# Side-chain substitutions in a minibinder against a sulfotransferase family protein

The site on this sulfotransferase family protein posed a problem of mixed chemistry. Acidic and basic side chains lay close to exposed hydrophobic ones on a helix and its neighboring loops, so a binder had to cover nonpolar surface while accommodating charges that are costly to remove from water.

Target sequence: MKYIFVAGAPGSKWSSVCKNIYYSDSIDQTDASEDREYWHDASGQLDLMHIGAYFDPGMEFGDFFDNINKYTKEECEVEFDRPFSGEGVRIIKSHVFAHHIDFLKDNWPDCPIVLVHRDNDACIGWWVRCGHFDITYPLYHKYYVNLKEMSKIIDDQNRDIVNAWKRYGGISPRDNRDLADILKINQPSEEYEQDYNLKDIGVKVI

Starting minibinder, 77 residues: KRRREDRERKEEIKQELKEALEDLDERLDDAEEEYEDAKKNGDVDEEIEEYFERKRERLEELQEEMEEIFEKFLKRM

Computed backbone of the complex, before any changes:
Amino acid sequence: MKYIFVAGAPGSKWSSVCKNIYYSDSIDQTDASEDREYWHDASGQLDLMHIGAYFDPGMEFGDFFDNINKYTKEECEVEFDRPFSGEGVRIIKSHVFAHHIDFLKDNWPDCPIVLVHRDNDACIGWWVRCGHFDITYPLYHKYYVNLKEMSKIIDDQNRDIVNAWKRYGGISPRDNRDLADILKINQPSEEYEQDYNLKDIGVKVI
Amino acid sequence: KRRREDRERKEEIKQELKEALEDLDERLDDAEEEYEDAKKNGDVDEEIEEYFERKRERLEELQEEMEEIFEKFLKRM
């Protein structure tokens, strides 16, 4: 197992799921950098949204991920590996993976995919609270033209995630420690988000 | 059990939307305060006036859209 892939719609709190496994000794953490920390200010509290490399069009990595299915496994691995220089399992997180789950399963059948789902309206609410309408990423910003377009992006990604759950099944963790057990990684030394304990956020590992 | 879980999930979604609306009110208040502070400091020219007007208009538009989403959600509860 070389990679753990993570996908979730904007506002799904998928970044919290990533943070809750990141500090496992099993994970290659050499992609962490102050330049790769994305913060938000929800309800007057500054909070760290992402740790480590983030892969999407317009980000430092993953410019071709809208069309990732046109690339070979080896070409993708060059990009996946680019921010890393250490040992351990590499977390590759991208929103657009929601639309390429079959491609990931076909090329990396031995690598788990963590799929995070959250109701469309809750995703929109969290996205607004985080102030993402003010955050500018060059290519990423073009998807956030207005709330109607953002809602469509969220709906499309959530729909493809649910369809992947129907196609592949999957295992729902009971908590963060169960997630690490399902992923077959050492228990992480830190927990960042207790409130994703599954009342509002769906997590399945396929 | 499923009806109880569905009601709890819907209440959490409702709370998230409500907090988003509250945060937008706070951002509007903060923008007005920022503008007033700029005026007191003599830092306002035509370009700065346009900046704050556009910021307020964008936040108000977002608030109206969120209110519509919240209203539609309440009808589905």

All structures and binding outcomes described here were computed, and none came from an assay.

The binder's first helix ran along the target from Asp119 to Arg129, while its second faced target Ile124, Val128, Phe133 and Leu147. A script chose the substitutions. Each trial was made from, and compared with, the best design up to that point, called the baseline.

## Trial 1. Ala20Tyr/Glu26Thr

In the binder's first helix, Ala20 rested against target Gly125 and Val128, while Glu26 had no persistent partner. The variant underperformed in silico and was discarded. It could not be placed reliably on the target. Tyrosine may have been too large for the space around alanine, although the two substitutions were not separated.

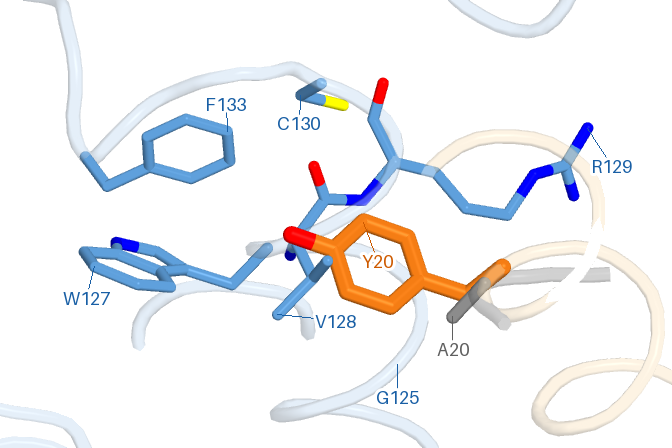
Ala20Tyr is overlaid on the earlier pose near target Gly125, Val128 and Arg129, with the old side chain gray, the new one orange and target residues blue. Here and below, any dashes link polar atoms that lie close in one sampled model; the discussion ignores those that don't recur across predictions.

## Trial 2. Glu19Asp/Phe73Leu

Binder Glu19 formed a salt bridge with target Arg129, and Phe73, in the second helix, grazed target Asp121. Predicted binding was reduced, so the baseline stood. No dependable complex emerged. The shorter aspartate might have covered less of the arginine, but the loss of phenylalanine could also have mattered.

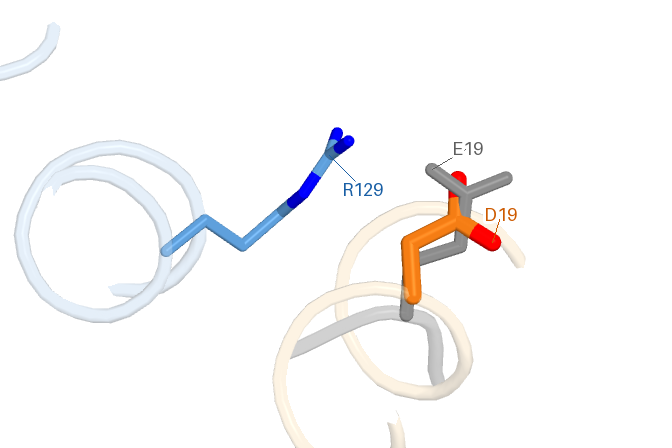
Glu19Asp is overlaid on the earlier pose beside target Arg129.

## Trial 3. Glu16Ser/Glu65Lys

Binder Glu16 paired with target Arg118 and Arg129 and hydrogen-bonded to the backbone of target Trp126. On the second helix, Glu65 touched target Leu147. The pair was computed to be unfavorable and was dropped. Its binding geometry was uncertain, but serine probably lacked the reach and charge to engage both arginines.

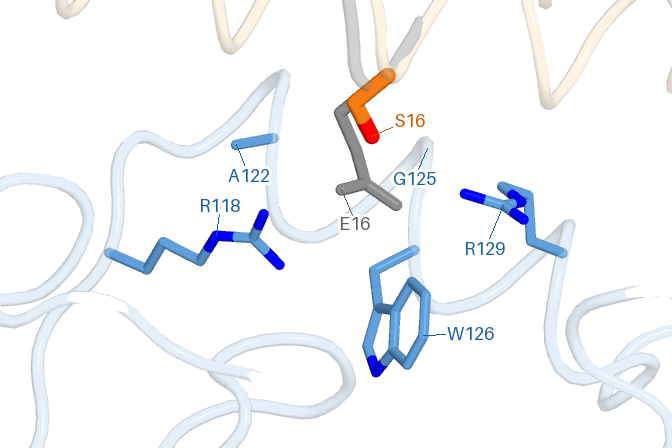
Glu16Ser is shown with target Arg118, Trp126 and Arg129.

## Trial 4. Ile13Tyr

Ile13, in the binder's first helix, lay against target Asp119, Asp121 and Ala122. Tyrosine reduced predicted binding and was not retained. Its contacts could not be assigned, but this single substitution suggested that the position had little room for an aromatic ring.

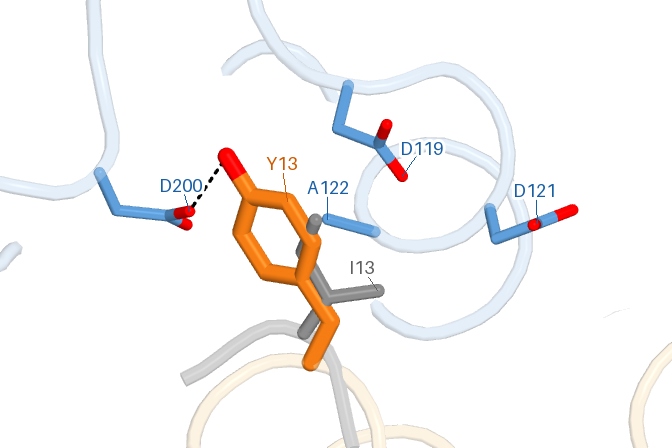
Ile13Tyr is shown with target Asp119, Asp121 and Ala122.

## Trial 5. Asp23Asn/Leu62Trp

Binder Asp23 made a hydrogen bond to target Ser43 and a salt bridge to target Arg129. Leu62, in the second helix, contacted target Phe133 and Leu147. The combination underperformed in silico and was set aside. No clear binding mode appeared, leaving both the lost charge and crowding by tryptophan as plausible causes.

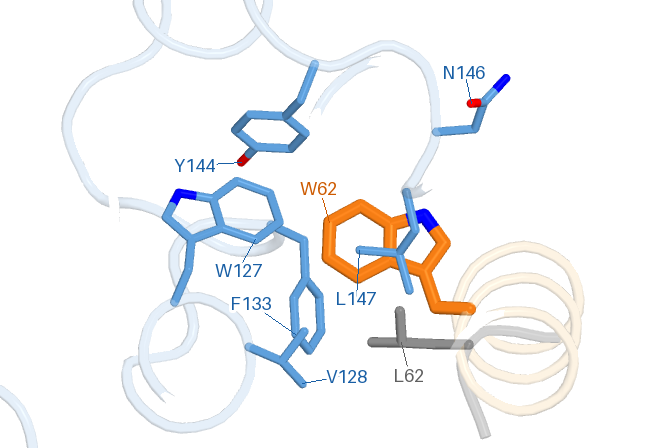
Leu62Trp is shown among target Val128, Phe133 and Leu147.

## Trial 6. Glu19Leu

Binder Glu19 lay along target Arg129 and paired with its charge. With leucine there, predicted binding was greatly improved, and the variant became the baseline.

Leu19 kept the contact without the salt bridge. Binder Ala20 also came against target Arg129, and binder Glu65 gained a hydrogen bond to the backbone of target Leu147. Arginine has a hydrocarbon stem and a flat face that can accept nonpolar neighbors. Because binder Glu16 and Asp23 already supplied countercharges, covering this arginine was probably worth more than offering it another acid.

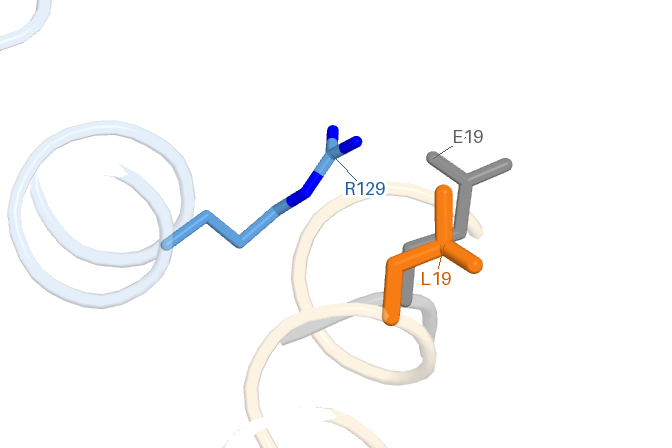
Glu19Leu is shown beside target Arg129.

## Trial 7. Ala20Ser/Leu24Phe

Binder Ala20 touched target Gly125, Val128 and Arg129, and Leu24, a turn further along, met target Val128 and Phe133. This pair was computed to be strongly unfavorable and was rejected. The model gave no trustworthy arrangement. A buried hydroxyl at position 20 or a rigid ring at 24 could have disturbed the close approach of the helices.

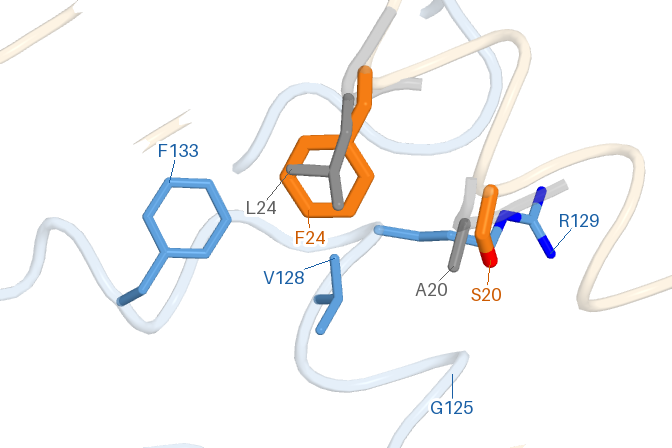
Ala20Ser/Leu24Phe is overlaid on the earlier pose with target Gly125, Val128, Arg129 and Phe133.

## Trial 8. Arg9Ile/Ile69Leu

Arg9, early in the binder's first helix, only brushed target Asp119, while Ile69 in the second contacted target Ile124 and Leu147. Predicted binding was essentially unchanged, and the baseline was kept.

Ile9 reached target Lys199 and Asp200, and Leu69 met target Asp121 and Ile124. Binder Glu8 and Glu12 also engaged target Lys199, but binder Glu65 lost its backbone hydrogen bond. The gains and losses may have canceled.

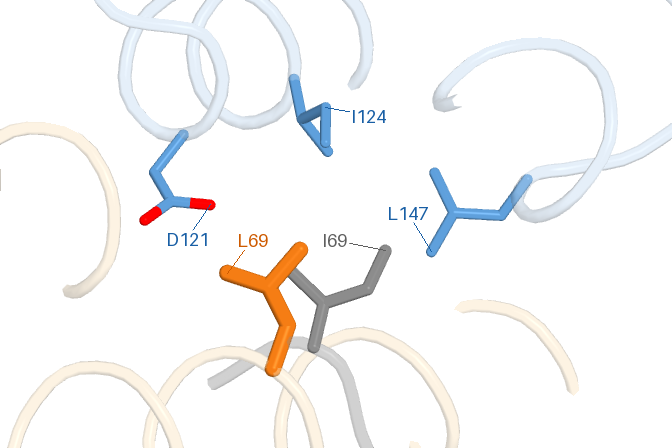
Ile69Leu is shown with target Asp121, Ile124 and Leu147.

## Trial 9. Glu16Met/Glu65Trp

Binder Glu16 bridged target Arg118 and Arg129, while Glu65 touched target Asn146 and Leu147 and hydrogen-bonded to the latter's backbone. The variant underperformed by a wide margin in silico and was abandoned. Its placement was unresolved. Removing the charge between the arginines was a likely cost, though the bulk of tryptophan may have contributed.

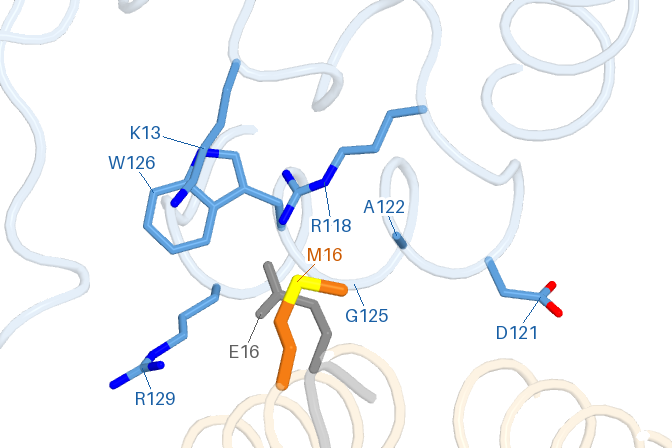
Glu16Met is shown with target Lys13, Arg118 and Arg129.

## Trial 10. Ile13Thr/Leu62Val

Binder Ile13 sat against target Asp119, Asp121 and Ala122, and Leu62 against target Phe133 and Leu147. This variant far outperformed the baseline in silico, and both substitutions were carried forward.

Thr13 hydrogen-bonded to target Asp119 while retaining its other neighbors, and Val62 kept only target Phe133. Binder Phe73 settled against target Asp121, whereas binder Glu16 lost its hydrogen bond to target Trp126. A small side chain bearing a hydroxyl plausibly suited the acidic patch, but its contribution could not be separated from that of valine.

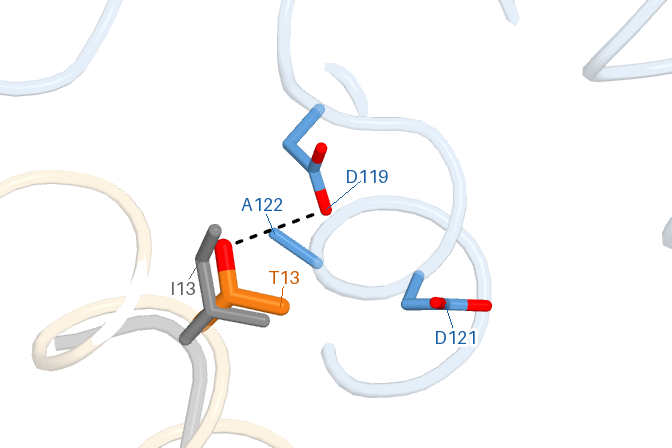
Ile13Thr is shown with target Asp119, Asp121 and Ala122.

## Trial 11. Glu16Met/Phe73Val

Binder Glu16 still paired with target Arg118 and Arg129, and Phe73 leaned on target Asp121. Predicted binding was sharply reduced, and neither substitution was kept.

Met16 touched target Gly125, Trp126 and Arg129 but could form no salt bridges. Val73 preserved the contact with target Asp121, while binder Thr13 lost its hydrogen bond. Together with trial 9, this suggested that nonpolar contact could not replace the carboxylate, although Glu16Met was not tested alone.

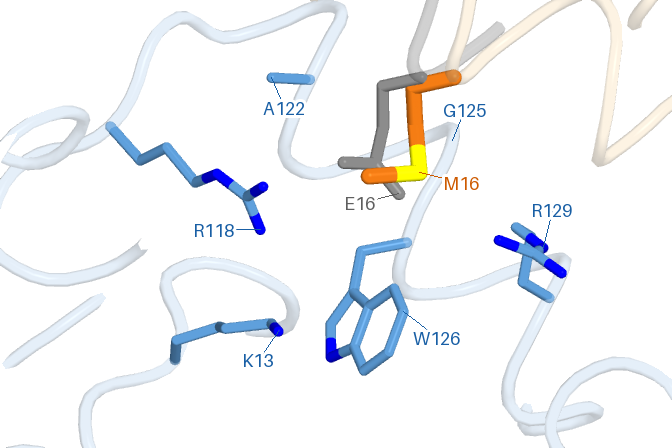
Glu16Met is shown among target Arg118, Gly125, Trp126 and Arg129.

## Trial 12. Thr13Phe/Asp23Asn

Binder Thr13 hydrogen-bonded to target Asp119, and Asp23 formed a salt bridge with target Arg129. Computed to be highly unfavorable, the pair was discarded. No credible complex was obtained. Phenylalanine removed the hydroxyl and probably crowded the site, as proposed for tyrosine, while asparagine gave up a charge. Either could explain the result.

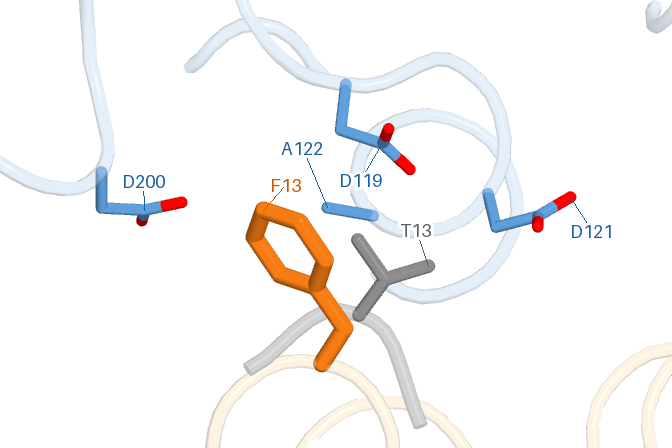
Thr13Phe is shown with target Asp119, Asp121 and Ala122.

## Trial 13. Glu16Val/Leu19Asn

Besides its salt bridges, binder Glu16 contacted target Ala122, Gly125 and Trp126, while Leu19 covered target Arg129. The variant markedly underperformed in silico, leaving the baseline in place.

Val16 reached only target Gly125, and Asn19 stayed against target Arg129. Target Val128 exchanged its contact with binder Ala20 for one with Val62. The lost salt bridges and a shorter, polar residue at position 19 may both have been costly.

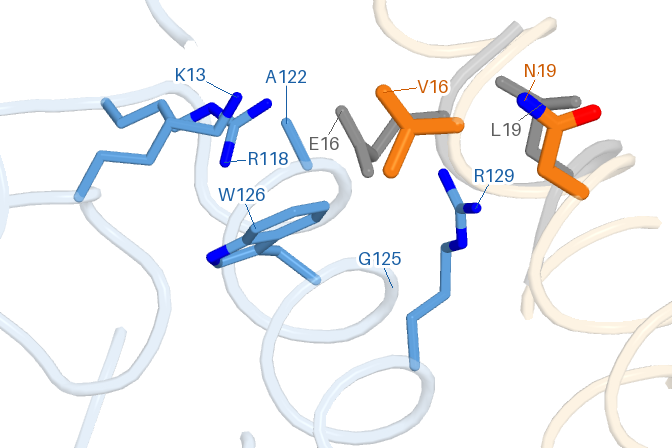
Glu16Val/Leu19Asn is shown with target Arg118, Gly125 and Arg129.

## Trial 14. Arg27Trp/Arg58Lys

Binder Arg27, in the first helix, and Arg58, in the second, hydrogen-bonded to the target backbone at Arg129 and Phe133, respectively. Predicted binding was improved, and the pair entered the baseline.

Trp27 lay against target Ala42, Ser43, Arg129 and Phe133 and hydrogen-bonded to the Ala42 backbone. Lys58 rested on target Phe133. Target Val128 again traded binder Ala20 for Val62, binder Leu24 left target Phe133, and binder Glu65 lost its backbone hydrogen bond. The indole, a broad ring with a hydrogen-bond donor, may have outweighed these losses by spanning two target loops, though lysine could have shared the credit.

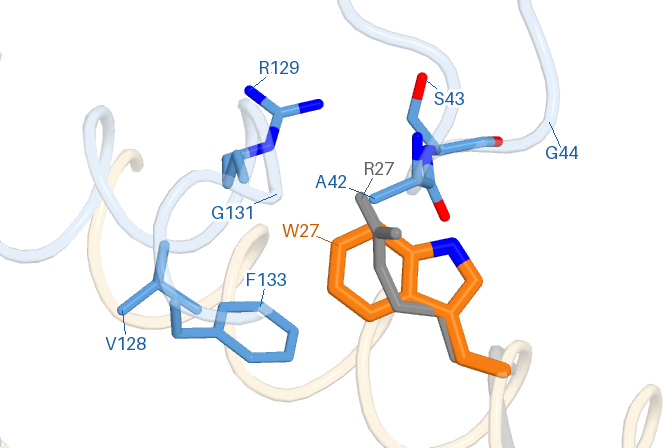
Arg27Trp is shown with target Ala42, Ser43, Arg129 and Phe133.

## Trial 15. Ala20Tyr/Lys58Ile

Binder Ala20 faced target Gly125 and Arg129, and Lys58 touched target Phe133. A large reduction in predicted binding followed, and the variant was dropped. Its orientation remained uncertain. As in trial 1, tyrosine probably could not fit so near the target backbone, but an effect of isoleucine was not excluded.

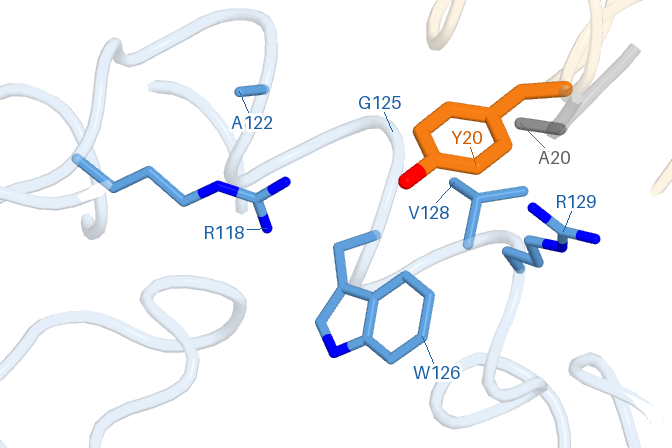
Ala20Tyr is shown with target Gly125, Val128 and Arg129.

## Trial 16. Leu59Gln/Glu65Asp

In the binder's second helix, Leu59 contacted target Phe133 and Glu65 contacted target Leu147. The substitutions were computed to be unfavorable and were not adopted.

Gln59 scarcely reached target Phe133, while Asp65 remained on target Leu147. Binder Glu8 gained a salt bridge to target Lys199, and binder Ala20 regained target Val128. Poorer coverage of the phenylalanine, or the lower helix propensity of aspartate, may have outweighed those gains.

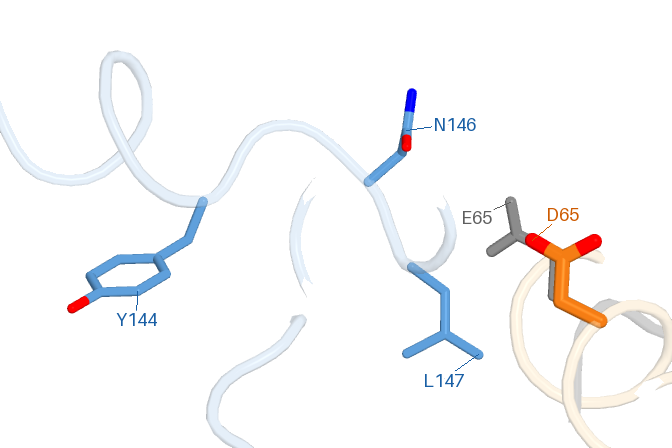
Glu65Asp is shown with target Tyr144, Asn146 and Leu147.

## The resulting design and the preferences of the site

The best design came from trial 14 and carried Ile13Thr/Glu19Leu/Arg27Trp/Arg58Lys/Leu62Val. It far outperformed the starting design in silico, and its interface was modelled with confidence.

Final sequence: KRRREDRERKEETKQELKLALEDLDEWLDDAEEEYEDAKKNGDVDEEIEEYFERKREKLEEVQEEMEEIFEKFLKRM

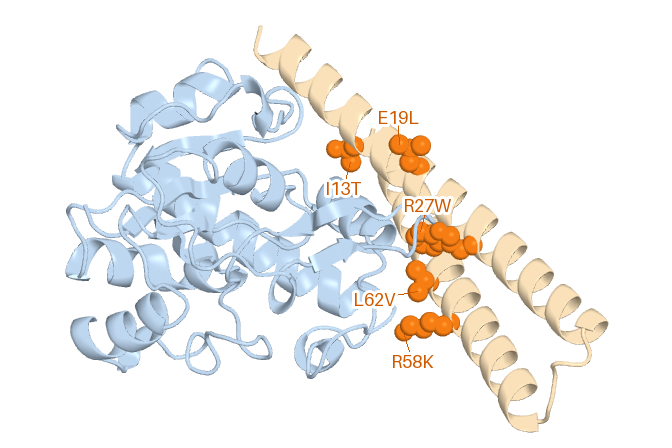
The final complex is shown with the target pale blue, the binder pale orange and side chains that differ from the start as orange spheres.

On the binder's first helix, the predictions favored keeping Glu16, which paired with target Lys13, Arg118 and Arg129 in the final model, and Asp23, which also paired with target Arg129. They favored leucine at position 19 against that arginine, the only gain traced to a single substitution. Threonine at 13, bonded to target Asp119, and tryptophan at 27, between target Ala42 and Phe133, were each favored as part of a pair.

On the second helix, the favored design placed aliphatic side chains, Leu59, Val62, Met66 and Ile69, over target Ile124, Val128, Phe133 and Leu147, with binder Lys58 and Glu65 alongside.

The predictions disfavored variants with an aromatic ring at binder position 13 or 62, a residue larger than alanine at 20, no negative charge at 16 or 23, or a polar replacement for leucine at 19 or 59. Most of these cautions rested on paired substitutions and were therefore inferences.